The target is the regulator of nucleoside diphosphate kinase from Rubripirellula obstinata, possibly a single domain of it: MLPDIITMNSTIELIDLDRDESETLTLVYPDEASSAEGKLSILSPLGSELLGRRVGESVTLHLLQRETRKRVQKVAFQPERVGAFNL

The starting design is a helical minibinder of 71 residues: SRRALAALFGRILNRLFRFFRKKFPGSARVERAIAKYAKQFKEAVKKGEARKVFIQTLQGLAQLLEDLEAQ

This is the structural model for those sequences.
Amino acid sequence: MLPDIITMNSTIELIDLDRDESETLTLVYPDEASSAEGKLSILSPLGSELLGRRVGESVTLHLLQRETRKRVQKVAFQPERVGAFNL
Amino acid sequence: SRRALAALFGRILNRLFRFFRKKFPGSARVERAIAKYAKQFKEAVKKGEARKVFIQTLQGLAQLLEDLEAQ
Repeated sequence: MLPDIITMNSTIELIDLDRDESETLTLVYPDEASSAEGKLSILSPLGSELLGRRVGESVTLHLLQRETRKRVQKVAFQPERVGAFNL
Repeated sequence: SRRALAALFGRILNRLFRFFRKKFPGSARVERAIAKYAKQFKEAVKKGEARKVFIQTLQGLAQLLEDLEAQ
């Protein structure tokens, strides 16, 4: 088990380092994505940068001629989605 | 470890390949993309480049999905 490593179905708290704002997202496959539920697709620019990162690491996104820096503050596993690890 | 992470990336790619096959059944474009990306990833693991090629593959799959959904 990789307890502080981001994997599929991890719930992740990110802090935007430029605005000092936090957000909570769950990393999912594309067919499960939902912005209303905070479910971020692995195929999105942010999602693809998060996989395999761990608490304390930062990622940089370049979107619309802007640089956005985020730090992984927490990683948690959601037990009700255990079946998704049997891929 | 590096082996565990590469194995994780491989499992994720295989699940994504199944997603594409189910969403676009019978697509020759999907099958060609899967064959190409699977081969590239296997070679990347051997060269110790699994993370880099995994990210590149996700970008390619994201573009493929956009293209296919636009049809």

The site combines a hydrophobic surface, formed by target M8, Y29, P30, I42, L43 and L51, with polar and charged residues such as D31, S48, E49 and R53. The binder meets it with helices 1 and 3. All structures and binding outcomes described here are computed, and none has been measured. Each variant is built on the working design, meaning the best so far, and is compared with it.

F19L, in helix 1, ranks about level with the starting design and is not kept. The phenylalanine lies against target P30 and D31, whereas the leucine rests on target Y29, and binder R15 loses its salt bridge to D31. The two arrangements appear to be of similar value.

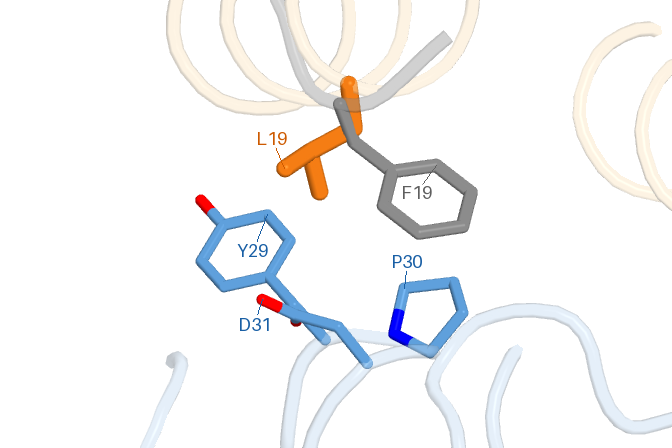
F19L beside target Y29, P30 and D31, with the old side chain in gray, the new one in orange and target residues in blue. Each close-up shows one of several predicted models, with close polar atoms joined by dashes; only those that persist from model to model count as bonds in the text.

F54A and L58K, both in helix 3, together score below the starting design. Alanine gives up the ring's contact with target L51. The lysine reaches target I42 and L51 and hydrogen-bonds to the backbone of S48, but lacks the leucine's contact with L43. The binder shifts, bringing its R51 near the like-charged target R54. Lost hydrophobic packing is a plausible cause, though either mutation could be responsible.

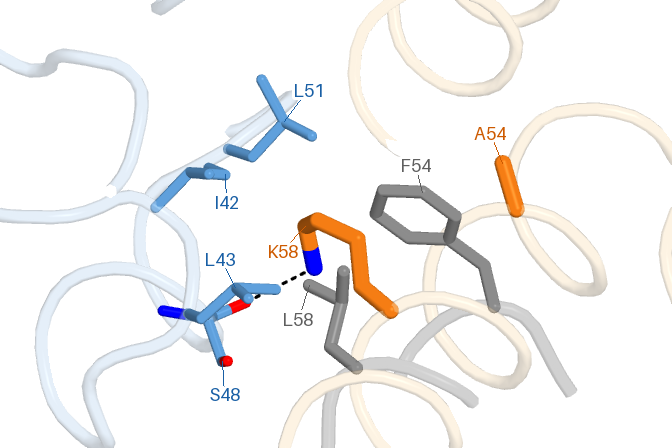
F54A and L58K with target I42, L43, S48 and L51.

L8Y, in helix 1, leaves the ranking essentially unchanged. Where leucine only grazes target T7, tyrosine packs against it and hydrogen-bonds to the backbone of target M8. The binder also moves, and its F9 trades target L51 for G52, so gains and losses may cancel.

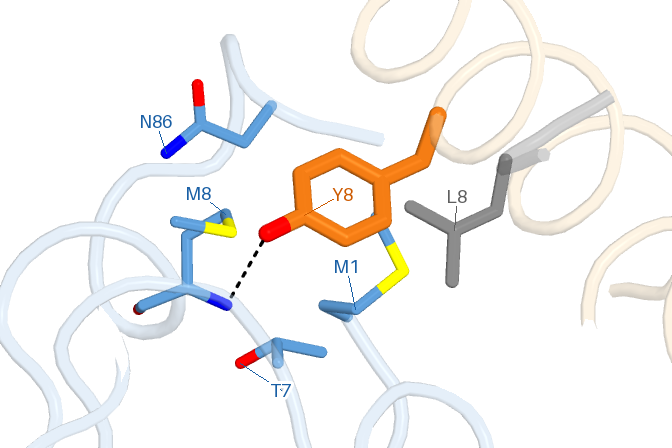
L8Y with target M1, T7, M8 and N86.

L8M, at the same position, also scores on a par with the starting design. The flexible methionine reaches target M1 and T7, but added contact here again brings no predicted benefit, and the leucine stays.

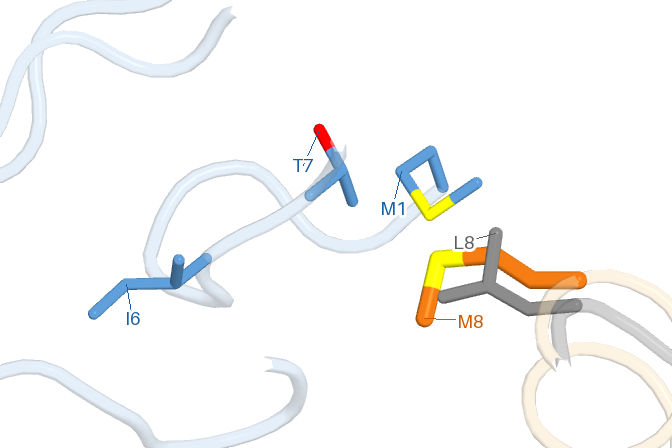
L8M with target M1, I6 and T7.

With L16Y and F19W in helix 1, the modelled interface deteriorates sharply. Binder L16 ordinarily nestles among target Y29, P30, I42 and L43, with F19 alongside on P30 and D31. The mutant cannot be placed reliably on the target, so there are no new contacts to interpret. Two enlarged side chains roughly a helical turn apart may simply not fit.

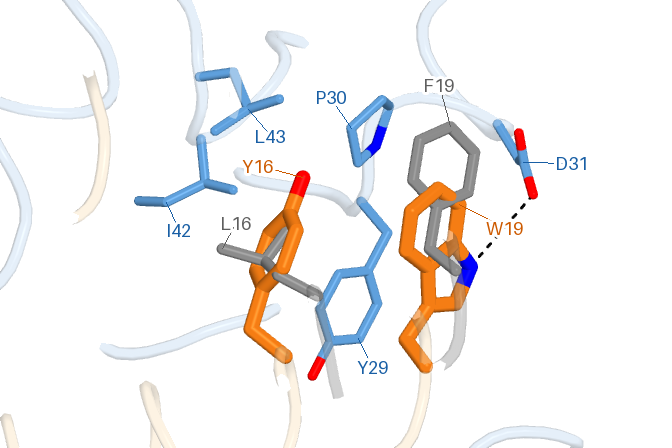
L16Y and F19W with target Y29, P30, D31, I42 and L43.

R15E in helix 1, paired with L61F in helix 3, is expected to reduce affinity. Glutamate still lies against target Y29, but it loses the salt bridge to target D31 and carries the same charge as that aspartate. Phenylalanine firms up a marginal contact with target L43. The charge reversal is the more obvious suspect, although neither mutation is tested alone.

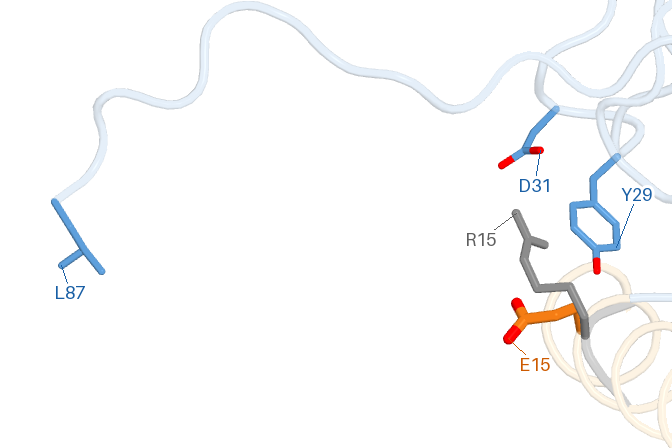
R15E with target Y29, D31 and L87.

F9K in helix 1 and I55H in helix 3 together rank higher, and this variant becomes the working design. Lysine retains little of the phenylalanine's packing on target L51. Histidine, replacing an isoleucine that only brushes target S48, lies against target E49 and hydrogen-bonds to it. The gain could come from that new polar contact, from a more water-compatible residue at binder position 9, or from both.

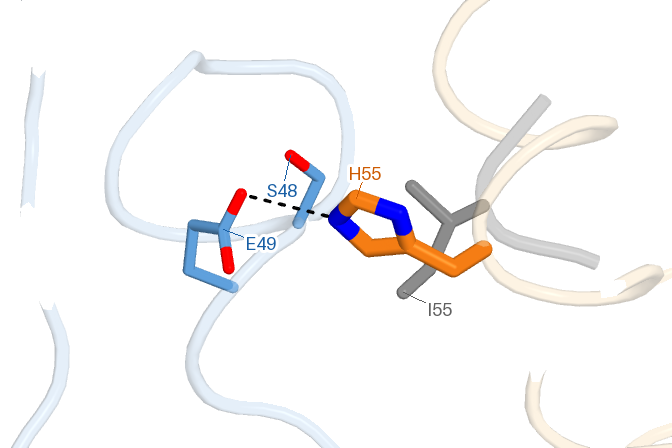
I55H with target S48 and E49.

R51Y, in helix 3, makes no appreciable difference to the ranking and is not adopted. It removes a positive charge close to target R53, but the tyrosine finds no lasting partner on the target. The apparent repulsion between the two arginines therefore seems to cost little.

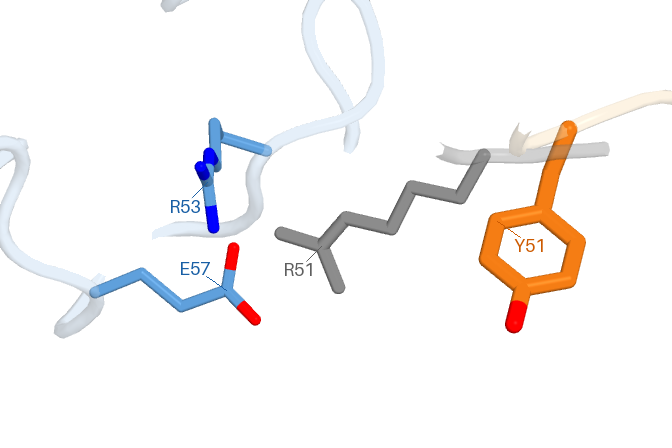
R51Y with target R53 and E57.

I12T, in helix 1, scores above the working design and is carried forward. Just before the change, the isoleucine touches target M8, Y29 and L51. Threonine keeps M8 and L51, and binder L8 now also settles against target L51. Threonine is branched like isoleucine but smaller, so it may let this part of the helix sit more snugly. As a lone mutation, it can be credited with the gain.

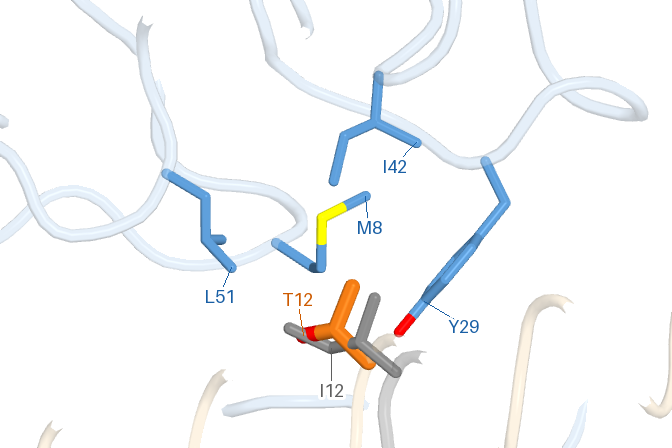
I12T with target M8, Y29, I42 and L51.

T12L combined with H55Q ranks far lower. Leucine contacts target M8 and Y29 but not L51, while glutamine loses the histidine's hydrogen bond to target E49 and only skims the surface. The binder shifts, its L8 leaving target T7 and L51 and its L58 leaving target L43. Both helices thus lose packing, perhaps through extra bulk at binder position 12, weaker contact at 55, or the two together.

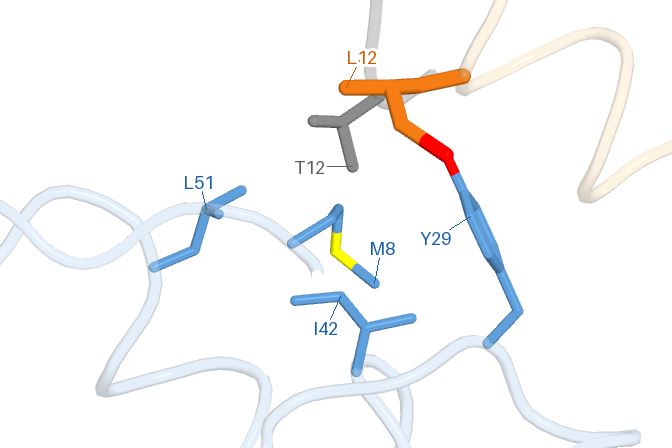
T12L with target M8, Y29, I42 and L51.

L58A, in helix 3, is predicted to leave affinity about the same, so the working design keeps its leucine. Alanine hardly reaches target I42, L43 and S48, against which the leucine packs. Elsewhere, binder K9 gains a hydrogen bond to the backbone of target L51, binder R51 packs against target R53, and binder F54 against target I42. These may offset the losses, which also include the binder R15 salt bridge and the contact of binder H55 with target S48.

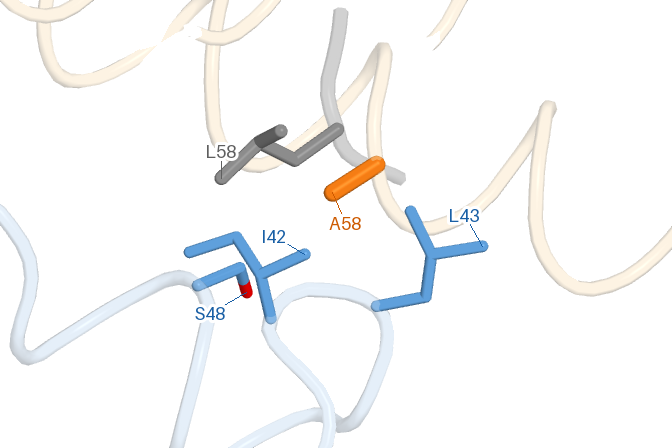
L58A with target I42, L43 and S48.

When L58A is joined by H55I, which restores the original isoleucine, the modelled interface improves, and both mutations enter the working design. Isoleucine packs against target S48 and E49 without the histidine's hydrogen bond, and alanine rests on target L43. Binder R51 now hydrogen-bonds to the backbone of target E49 and L51 and lies along R53. Binder R15 loses its salt bridge, and binder A62 its contact with target L43.

Since L58A alone is neutral, isoleucine appears preferable to histidine once position 58 is small, perhaps because helix 3 can then seat differently. The value of a residue can depend on its neighbours.

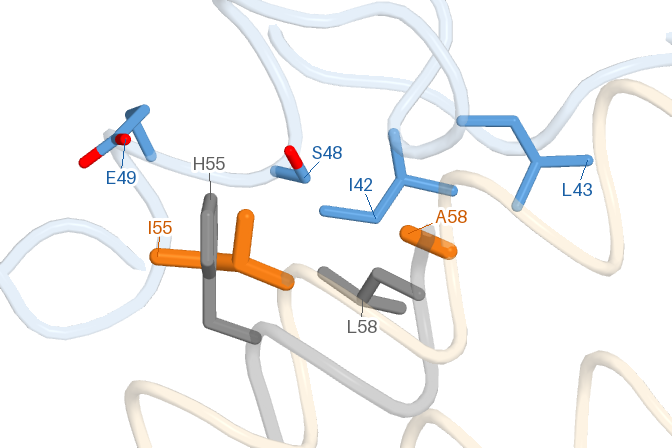
H55I and L58A with target I42, L43, S48 and E49.

R51D and L61Y, both in helix 3, are expected to reduce affinity greatly. Aspartate loses the arginine's hydrogen bonds to the target backbone and its packing against target R53, and binder I55 parts from target S48. Tyrosine contacts target L43 as the leucine does. An acid near R53 might look attractive, but it makes no stable contact and cannot donate hydrogen bonds to backbone carbonyls. That loss is a likely explanation, though the bulkier tyrosine may contribute.

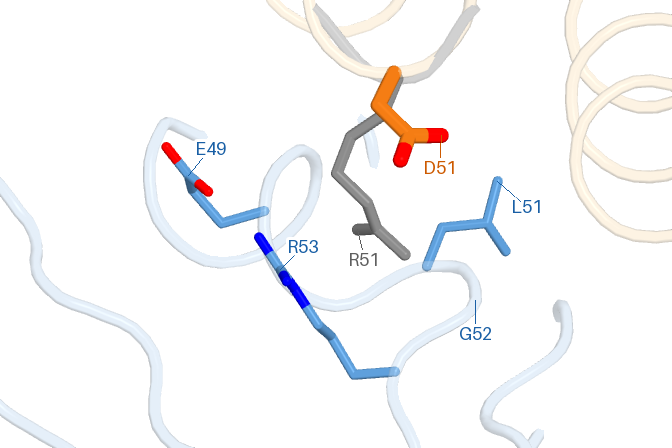
R51D with target E49, L51, G52 and R53.

L5V in helix 1, together with F54Y in helix 3, scores below the working design. The shorter valine largely withdraws from target G52. Phenylalanine covers target I42, S48 and L51, whereas tyrosine keeps only L51, and binder R51 loses its backbone hydrogen bonds and its packing on target R53. A hydroxyl may be hard to accommodate on this mostly nonpolar patch, but its effect cannot be separated from the valine's.

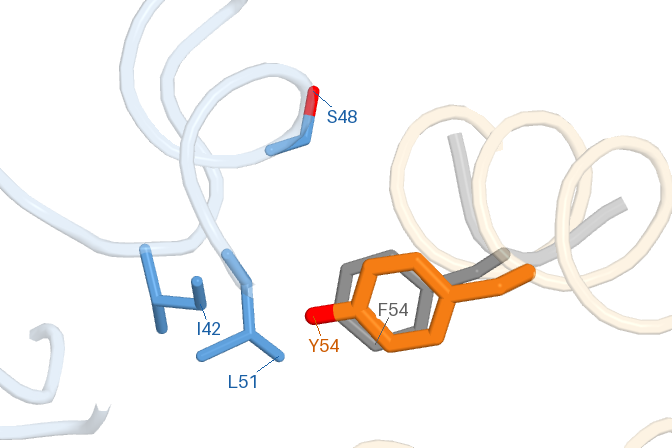
F54Y with target I42, S48 and L51.

The variant carrying L16A and A58R ranks much lower. No dependable binding arrangement emerges, so only the old contacts offer clues. Alanine would strip away most of the side chain that fills the space among target Y29, P30, I42 and L43, while arginine would put a long, charged group beside target L43. Either could disrupt the hydrophobic centre of the interface.

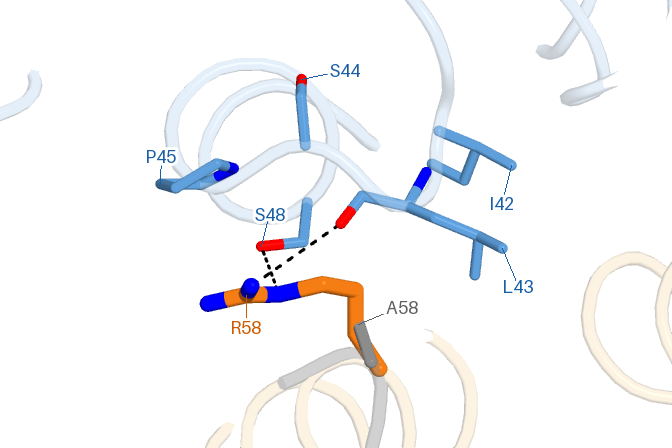
A58R with target I42, L43, S44, P45 and S48.

K9F and F19Y, in helix 1, score about even with the working design and are set aside. The restored phenylalanine packs against target L51 again, and tyrosine preserves the ring contact with target P30 and D31. Binder R51 loses its hydrogen bond to the backbone of target E49, which may balance the added packing.

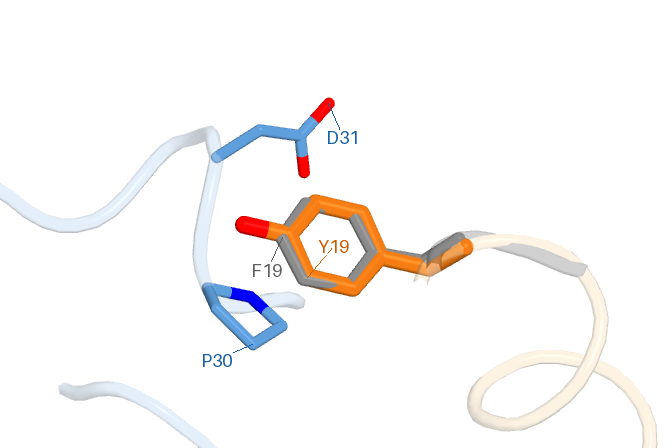
F19Y with target P30 and D31.

With R15I and F19D, also in helix 1, the ranking holds steady and the working design is unchanged. Isoleucine takes over the arginine's contact with target Y29, while aspartate leaves target P30 and D31 and only grazes Y29. The contacts do not explain why losing the ring costs so little, but the result agrees with the earlier tolerance of F19L.

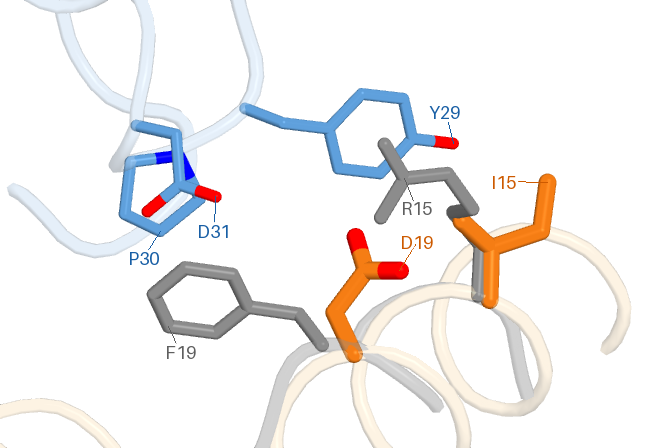
R15I and F19D with target Y29, P30 and D31.

K9Y, in helix 1, ranks about the same and is not retained. Lysine has only slight contact with target L51 and G52, whereas tyrosine packs against L51 and hydrogen-bonds to its backbone. Binder A62 regains target L43, but binder R51 loses its backbone hydrogen bonds and binder I55 leaves target S48. One set of interactions seems to substitute for another.

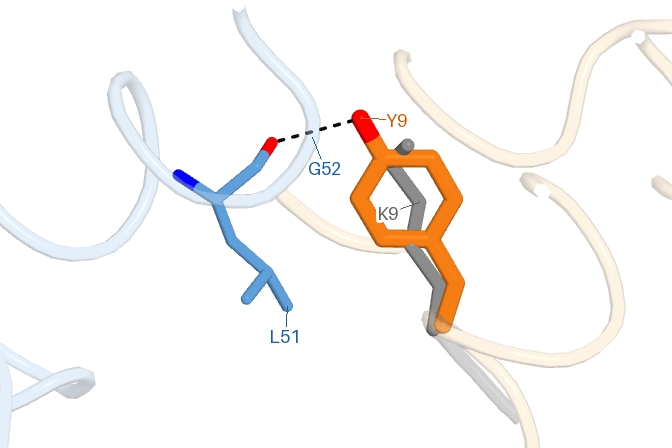
K9Y with target L51 and G52.

The best design overall is the working design produced by H55I with L58A: SRRALAALKGRTLNRLFRFFRKKFPGSARVERAIAKYAKQFKEAVKKGEARKVFIQTAQGLAQLLEDLEAQ

It differs from the start by F9K, I12T and L58A, position 55 having returned to isoleucine. It ranks far higher than the starting design, and its interface is predicted with confidence.

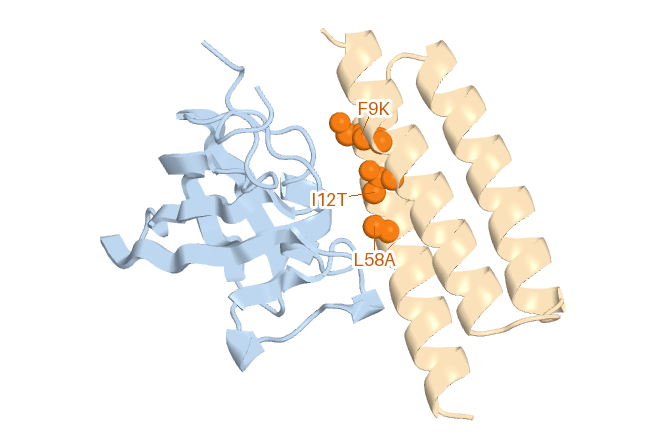
The final complex, with the target in pale blue, the binder in pale orange and the side chains changed by F9K, I12T and L58A as orange spheres.

The predictions favor a binder that covers the target's hydrophobic surface with closely fitting side chains. On helix 1, that means leucine at position 16, among target Y29, P30, I42 and L43, and a compact threonine at 12, against target M8, Y29 and L51. Binder L5, L8 and F20 add packing around them. On helix 3, the favored set is phenylalanine at 54 over target I42, S48 and L51, isoleucine at 55 against target S48 and E49, and alanine at 58 with leucine at 61 on target L43. In that arrangement, arginine suits binder position 51 and hydrogen-bonds to the target backbone, despite the nearby positive charge of target R53.

Binder positions 8, 9 and 19 accept varied side chains, and 15 can do without its salt bridge. The changes to avoid all come from paired mutations, so each is a suspect rather than a proven cause: a much larger or smaller residue at 16, a long positive side chain at 58, alanine or tyrosine at 54, an acid at 15 or 51, and leucine at 12 together with glutamine at 55. Overall, the predictions favor a good fit at the hydrophobic centre over extra contacts around its rim.